# Side-chain substitutions in a minibinder against an Alternaria beta-lactamase-like protein

The site on this beta-lactamase-like protein from Alternaria posed a problem of mixed chemistry. An exposed stretch of backbone lay among acidic and basic side chains, near a leucine-bearing helix. A binder had to accommodate both surfaces while compensating for the water it displaced from polar groups.

Target sequence: MCALISHPTEGLVLFETGPGKDYPDVWGPQLNDIFARENYCEDHDLDAAIRKTGNDIKDVKAVIMGHLHLDHAGGLEHFRGTDVPIYTHEQELKNAFYSVATKTDLGVYLPTYLQFDLNWKPFHGDGFELNTGLIIRHSPGHTPGLSILQVNLKTSGTWVFTTDQYVIKENYESLATQGWFTRDHASWSRSNQMIHSLQKLTNARLIFGHDRDVLFQYNLAPEYYE

Starting minibinder: RRYRVRVQAIIKDDDTNTIRVRVIFTDDDDDDEDVITVTGPYRRRRQNNVNVLEITIPDDDDDDLEIRIRIYVDDDDDIIWIDTLRRRR

In silico complex, binder last:
Amino acid sequence: MCALISHPTEGLVLFETGPGKDYPDVWGPQLNDIFARENYCEDHDLDAAIRKTGNDIKDVKAVIMGHLHLDHAGGLEHFRGTDVPIYTHEQELKNAFYSVATKTDLGVYLPTYLQFDLNWKPFHGDGFELNTGLIIRHSPGHTPGLSILQVNLKTSGTWVFTTDQYVIKENYESLATQGWFTRDHASWSRSNQMIHSLQKLTNARLIFGHDRDVLFQYNLAPEYYE
Amino acid sequence: RRYRVRVQAIIKDDDTNTIRVRVIFTDDDDDDEDVITVTGPYRRRRQNNVNVLEITIPDDDDDDLEIRIRIYVDDDDDIIWIDTLRRRR
Repeated sequence: MCALISHPTEGLVLFETGPGKDYPDVWGPQLNDIFARENYCEDHDLDAAIRKTGNDIKDVKAVIMGHLHLDHAGGLEHFRGTDVPIYTHEQELKNAFYSVATKTDLGVYLPTYLQFDLNWKPFHGDGFELNTGLIIRHSPGHTPGLSILQVNLKTSGTWVFTTDQYVIKENYESLATQGWFTRDHASWSRSNQMIHSLQKLTNARLIFGHDRDVLFQYNLAPEYYE
Repeated sequence: RRYRVRVQAIIKDDDTNTIRVRVIFTDDDDDDEDVITVTGPYRRRRQNNVNVLEITIPDDDDDDLEIRIRIYVDDDDDIIWIDTLRRRR
């Protein structure tokens, strides 16, 4: 899942980047076998996906990462050596680099996607409003630093992009965890409670991380309404 | 320098329709704690029948930022959510 947001003052903002155009070649056979059952039939060329929305990836002003697993961080290659800020929670950045160095998370963090020439801009705490109506919320459980994106549109209301907090709608509706994808079930449950409270208070529309139908609806740049 | 922010205690006063809140700031470097006590009225929101108290505090970590704390309670005065964000001033 990735989402392209046109913000009136920030400009073009990208939430997550997908598996990258070198999938499956960069991932290796073992990782490809693990993720084959996830139905990864997404467009691996982020540049092409953005062009289909009528936009150019070179016009992206900021990238927000929900987490840094390989199937979400592959498109970061397009931003290497640029000044485009890459916002991610500090706990996610720490976990990703620690995991690569120690191999503690079975290689789902790839060094190829975690390069020093990216302009990393970590934040800390429970949430960060990047610009008016663009709120990044720490929602740990799947990973220590997983973050969701809340977008407050003037006319269309509140949208929440959950990434892998909820891979599919049933994770949200049934309160069921993701099994082996959830690293810390207690944190996941607290994050789930926060998101349910947010949804009740805002009537937010939720967009789930790996729901294929939802991805096509939201990869088109949402129009800004005042 | 970075501060962790949490809400420690919430004391409701039904006679005045107010809440009293202890907010704790913990310095990441030395675990020193600063405590702020805030008292404020509930405001009913038209769409959701929700009372809210909002506290805005400067962020000592970054002069350009502030910390917004919103405490949401339902019609039975049960706390629904405590929402803490850093945002640009």

All structures and effects reported here were computed rather than measured, and real binding may differ.

Initially, binder Arg86 paired its backbone with target Gly127 and Glu129, binder Asp83 formed a salt bridge with target Arg137, and binder Trp81 lay against the helix around target Leu201. Each variant was built on the best design so far, termed the baseline. Substitutions always refer to the binder.

## Asp31 to Gly and Arg86 to Phe

Asp31 had no persistent target contact, whereas Arg86, besides pairing its backbone, rested on target His124. Judged against the baseline, the substitutions conferred essentially no change in predicted binding and were set aside. Phe86 preserved the same contacts, suggesting that they did not require a positive charge.

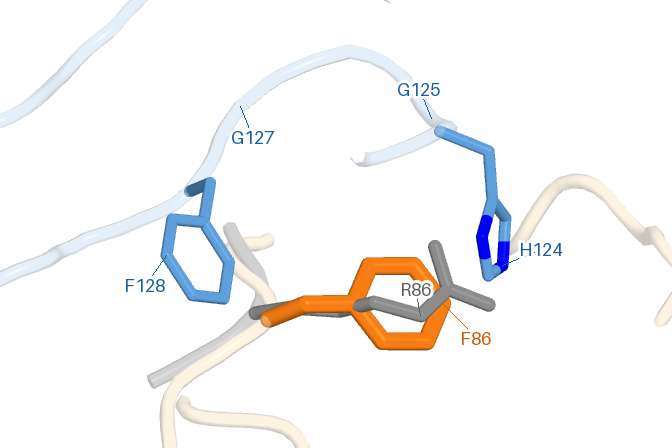
Arg86 to Phe near target His124, Gly125, Gly127 and Phe128, with the old side chain gray, the new one orange and target residues blue. These views use one predicted model apiece and draw its polar contacts as dashes; some don't hold up in repeat predictions, and the text doesn't count them.

## Arg68 to Lys

Arg68 sat close to the like-charged target Arg137. When lysine was modeled there, the complex was stabilized, and this became the baseline. Lys68 made no lasting target contact, so relief of repulsion was a plausible cause. Binder Arg70 also gained a salt bridge with target Glu129, and binder Arg87 a hydrogen bond to target Thr132.

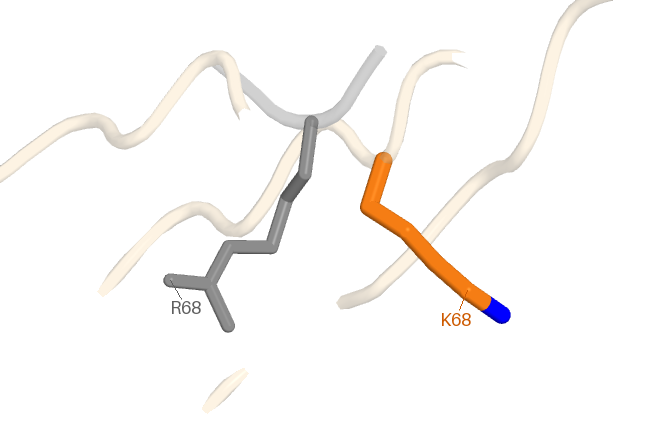
Arg68 to Lys, with no target residue near enough to draw.

## Tyr3 to Asn, Ile11 to Ser and Arg86 to Phe

Tyr3 grazed target His124, Arg86 rested on it, and Ile11 lay outside the interface. Set against the baseline, this variant was superior in predicted binding and was adopted. Asn3 formed a backbone hydrogen bond with target Gly125, which Phe86 also touched. Extended backbone pairing may have helped, although no substitution was isolated.

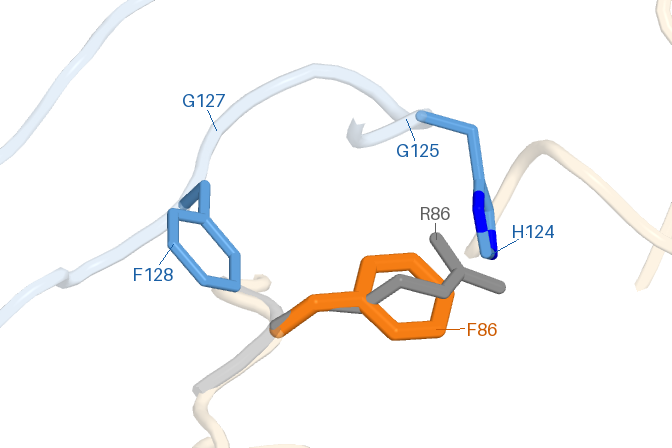
Arg86 to Phe beside target His124, Gly125, Gly127 and Phe128.

## Trp81 to Phe

Trp81 covered target Met194, Ser197, Leu198 and Leu201. Phenylalanine conferred diminished predicted binding, and the baseline stood. The smaller ring no longer reached Met194, which probably left less nonpolar surface buried in this background.

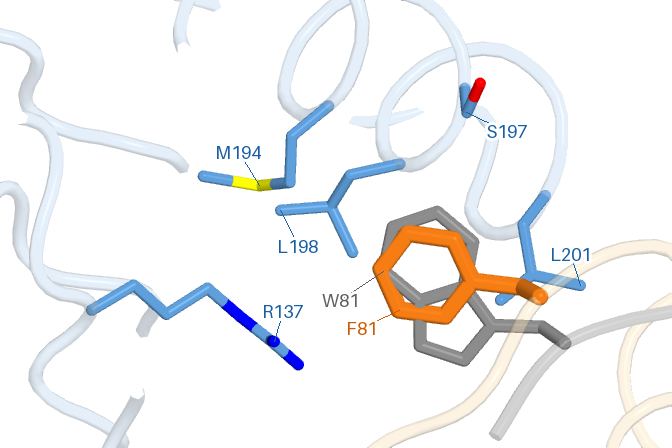
Trp81 to Phe against target Met194, Ser197, Leu198 and Leu201.

## Asp28 to Glu, Asp31 to Gly and Arg45 to Tyr

Asp28 lay near the similarly acidic target Glu90, while Asp31 and Arg45 had no regular partners. With the three substitutions modeled, the complex was stabilized, and all were carried forward. Glu28 remained near Glu90 but hydrogen-bonded to target Gln91, perhaps through its longer reach. Its individual contribution was unresolved.

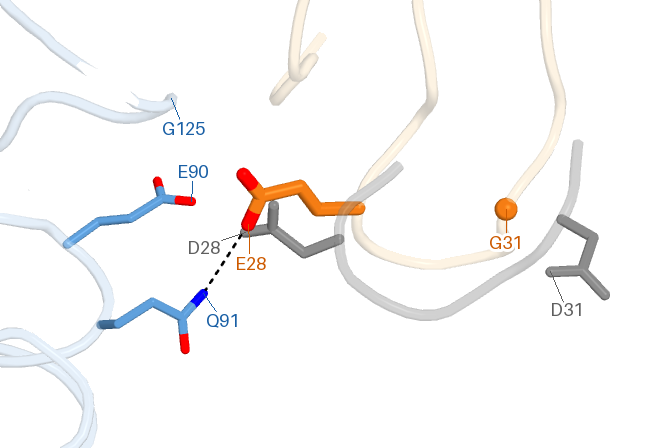
Asp28 to Glu and Asp31 to Gly, with target Glu90, Gln91 and Gly125.

## Arg2 to Tyr, Val5 to Leu, Arg70 to Lys and Arg88 to Gln

Arg2 lay against target Glu90, and Arg70 formed a salt bridge with target Glu129. Val5 and Arg88 only brushed target Asp126 and Phe128, respectively. Predicted binding was far inferior to the baseline's, and the variant was discarded. Tyr2 left Glu90, Lys70 lost the salt bridge, and binder Arg4 released target Gly125. Binder Lys68 paired with Glu129 instead, apparently without compensating.

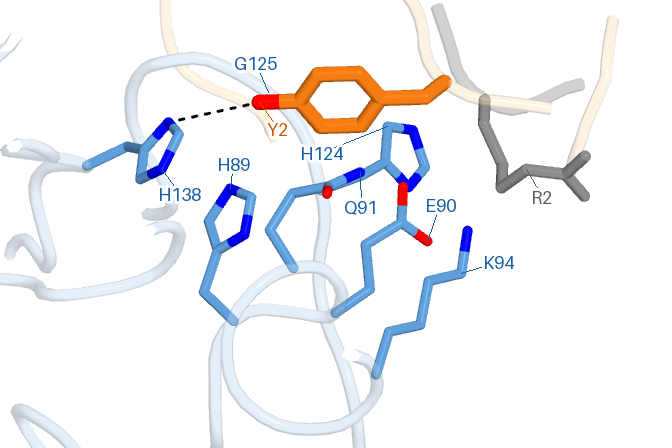
Arg2 to Tyr near target Glu90, Lys94 and His124.

## Asp34 to Glu, Glu54 to Arg and Trp81 to Phe

Neither acidic residue engaged the target, while Trp81 now contacted target Arg137, Leu198 and Leu201. The substitutions conferred greatly diminished predicted binding and were not kept. Arg54 reached target Glu226, but Phe81 held only Leu201, and binder Arg87 lost target Glu129, Asn131 and Thr132. Weakening both regions together may have been costly.

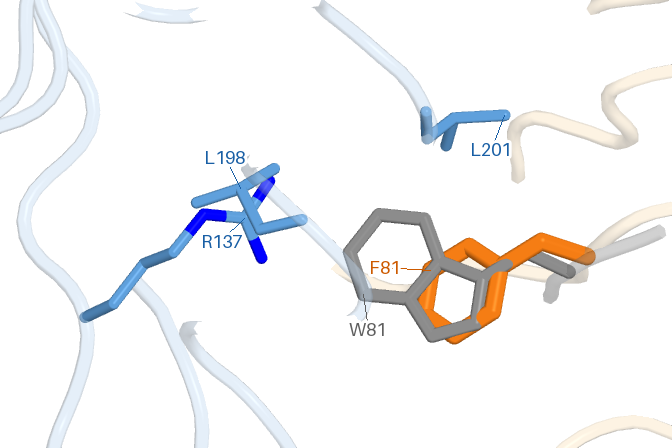
Trp81 to Phe with target Arg137, Leu198 and Leu201.

## Arg1 to His, Gln47 to Asn, Lys68 to Tyr and Thr84 to Asp

Arg1 had no stable partner in this baseline. Gln47, Lys68 and Thr84 lightly touched target Asn152, Glu129 and Gly127, respectively. The modeled complex was strongly destabilized, leaving the baseline unchanged. Asp84 placed a carboxylate near target Asp126, a likely source of repulsion, and binder Arg4 lost its hydrogen bonds to target Gly125 and His138.

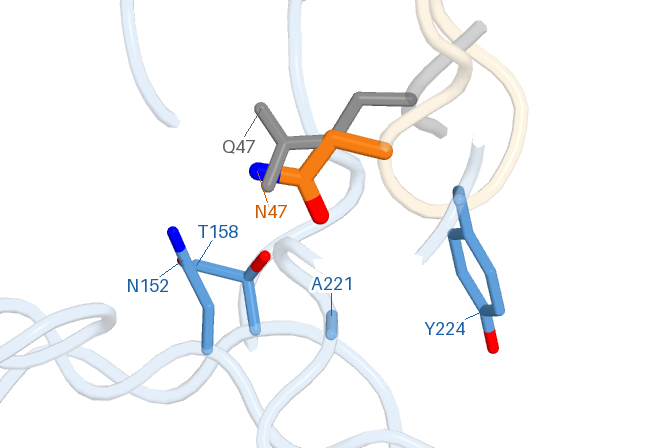
Gln47 to Asn near target Asn152, Thr158 and Tyr224.

## Arg43 to Ile, Leu53 to Tyr, Trp81 to Phe and Thr84 to Val

Arg43 and Leu53 lay outside the interface, Thr84 skimmed target Gly127, and Trp81 met target Arg137, Leu198 and Leu201. This variant proved superior in predicted binding and replaced the baseline. Phe81 contacted target Ser197, Leu198 and Leu201, and binder Arg1 gained a salt bridge with target Glu90. Phenylalanine had made the same contacts when it fared worse alone, so the gain probably depended on the accompanying substitutions, possibly through the fold.

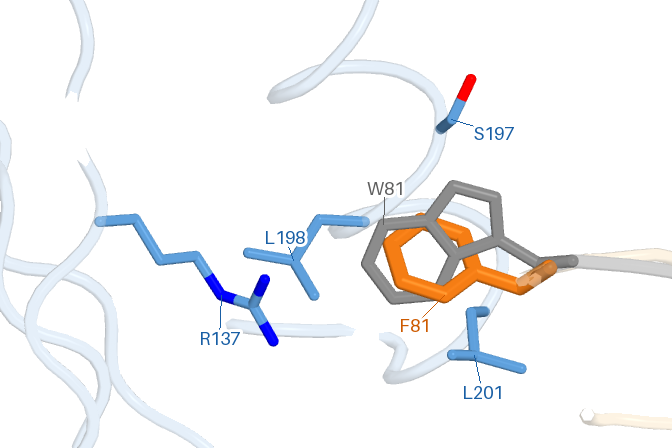
Trp81 to Phe beside target Arg137, Ser197, Leu198 and Leu201.

## Val23 to Leu and Thr26 to Ile

Both residues belonged to the binder's second strand and lacked sustained target contact. Their replacement conferred improved predicted binding and was retained. Neither new side chain engaged the target, but binder Arg6 gained a salt bridge with target Asp126. Any benefit was presumably indirect.

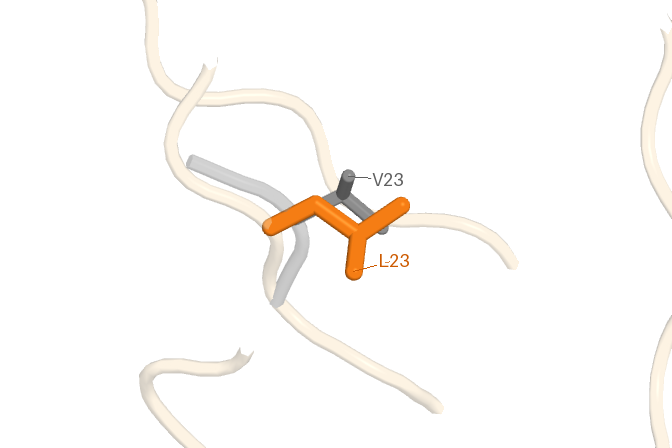
Val23 to Leu, with no target residue within drawing distance.

## Gln8 to Glu, Lys12 to Tyr, Asp59 to Tyr and Asp77 to Gly

None of the original residues consistently touched the target. When the substitutions were modeled, the complex was destabilized, and they were dropped. Tyr59 hydrogen-bonded to target His124, while binder Arg1 lost both His124 and target Glu90. Binder Arg2 took over Glu90 but approached target Lys94, a potentially repulsive arrangement.

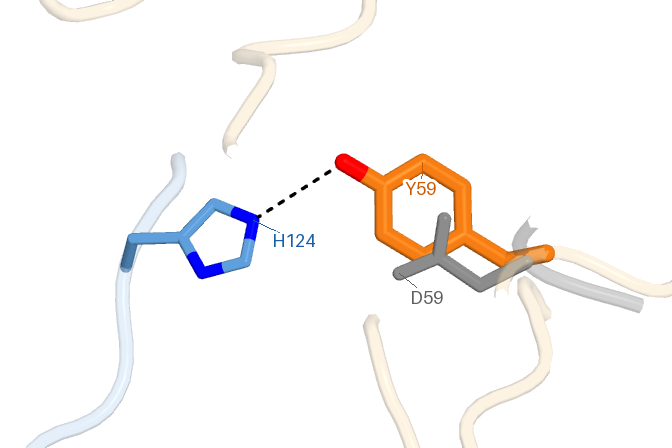
Asp59 to Tyr beside target His124.

## Asn3 to Gln and Arg88 to Phe

Asn3 hydrogen-bonded to target Glu90, rested on target His124 and paired with the target Gly125 backbone. Arg88 grazed target Phe128 and Glu129. Predicted binding was inferior, so the baseline remained. Phe88 packed against target Tyr87 and Phe128, but Gln3 lost the hydrogen bonds, suggesting that the longer amide fitted poorly.

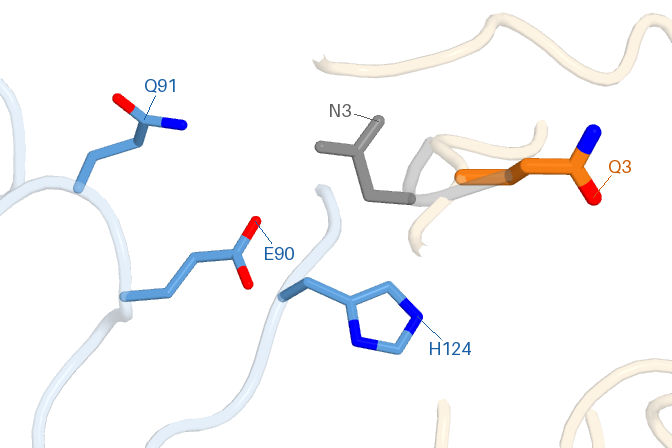
Asn3 to Gln near target Glu90, Gln91 and His124.

## Gln47 to Glu, Asn48 to Ile, Asn51 to Asp and Leu65 to Ile

Asn48 lay against target Leu201 and Thr202. Gln47 brushed target Asn152, Leu65 brushed target His124 and Phe128, and Asn51 had no partner. The substitutions conferred sharply diminished predicted binding and were rejected. Ile48 kept only Thr202, although this modest contact loss did not explain so large a decline.

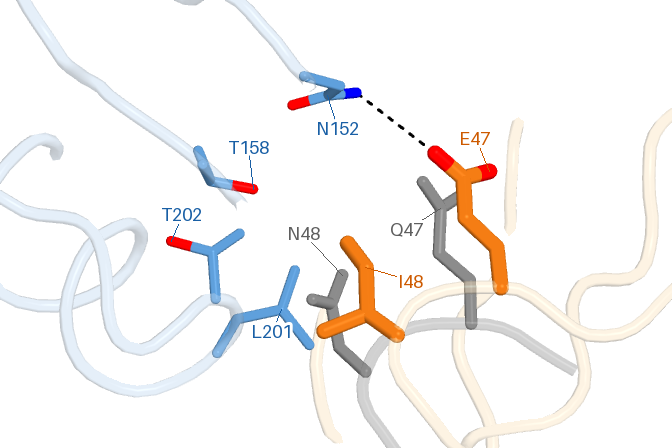
Asn48 to Ile and Gln47 to Glu, with target Asn152, Thr158, Leu201 and Thr202.

## Tyr45 to Val, Asn48 to His and Leu85 to Val

Tyr45 by now contacted target Tyr224, Asn48 met target Leu201 and Thr202, and Leu85 covered target Gly127 and Ile135. The modeled complex was greatly destabilized, and the baseline was kept. Val85 additionally touched target Phe128 and Glu129, but Val45 lost Tyr224 and His48 scarcely reached Leu201. Reduced packing at these positions was a possible cause.

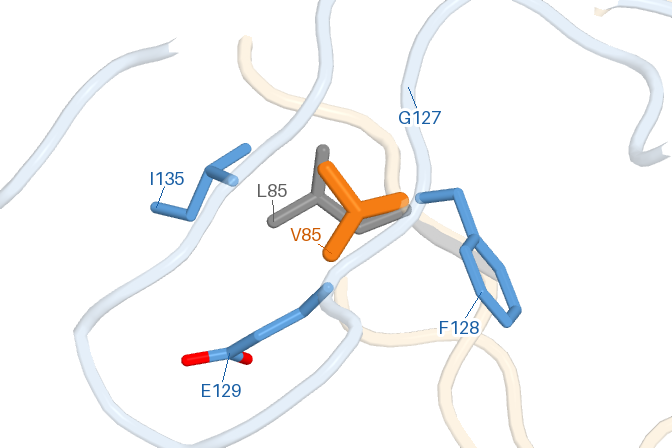
Leu85 to Val among target Gly127, Phe128, Glu129 and Ile135.

## Arg6 to Asn, Leu85 to Phe and Arg88 to Trp

Arg6 formed a salt bridge with target Asp126, Leu85 covered target Gly127 and Ile135, and Arg88 lightly touched target Phe128 and Glu129. Predicted binding was far inferior, and the variant was abandoned. The salt bridge disappeared, Trp88 met target His124, and the binder shifted, losing its Arg1 and Asn3 bonds to target Glu90. The bulkier rings may have forced that movement.

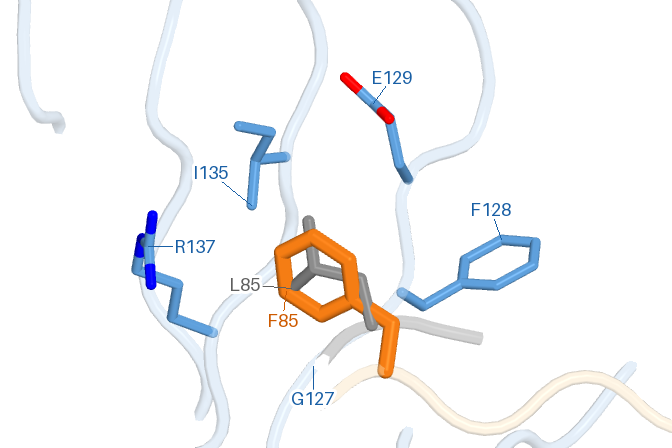
Leu85 to Phe near target Gly127, Glu129, Ile135 and Arg137.

## The resulting design and the preferences of the site

The best design was the variant that introduced Leu23 and Ile26. It was predicted to bind far better than the starting minibinder, with a confidently modeled interface.

Final sequence: RRNRVRVQAISKDDDTNTIRVRLIFIDEDDGDEDVITVTGPYIRYRQNNVNVYEITIPDDDDDDLEIKIRIYVDDDDDIIFIDVLFRRR

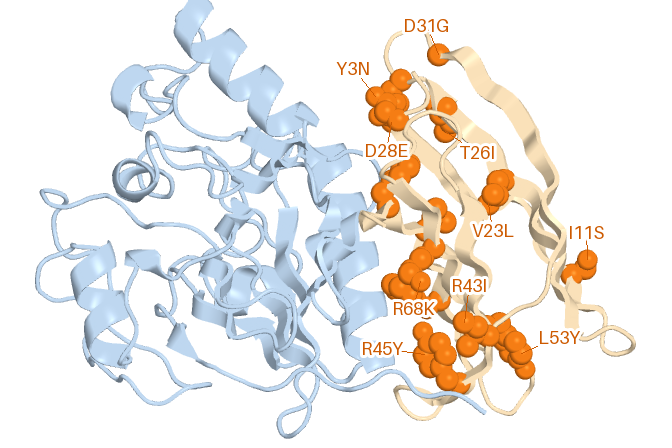
The final complex, with the target pale blue, the binder pale orange and side chains differing from the start as orange spheres.

The predictions favored backbone pairing from binder positions 3 and 86 to target Gly125, Gly127 and Glu129, with a short amide at 3 and either arginine or phenylalanine at 86. Complementary charges surrounded this pairing: binder Arg1 met target Glu90, binder Arg4 and Arg6 met target Asp126, binder Arg70 and Arg87 met target Glu129, and binder Asp83 met target Arg137.

Binder Asn48, Tyr72, Ile80 and an aromatic ring at 81 covered target Leu201, with tryptophan preferred to phenylalanine in the only isolated comparison. Binder Leu85 suited target Ile135, and binder Tyr45 suited target Tyr224.

The predictions disfavored arginine at 68 near target Arg137, an acid at 84 near target Asp126, a longer amide at 3, and replacement of Asn48 or Leu85. Only the first was tested alone, so the others remained tentative.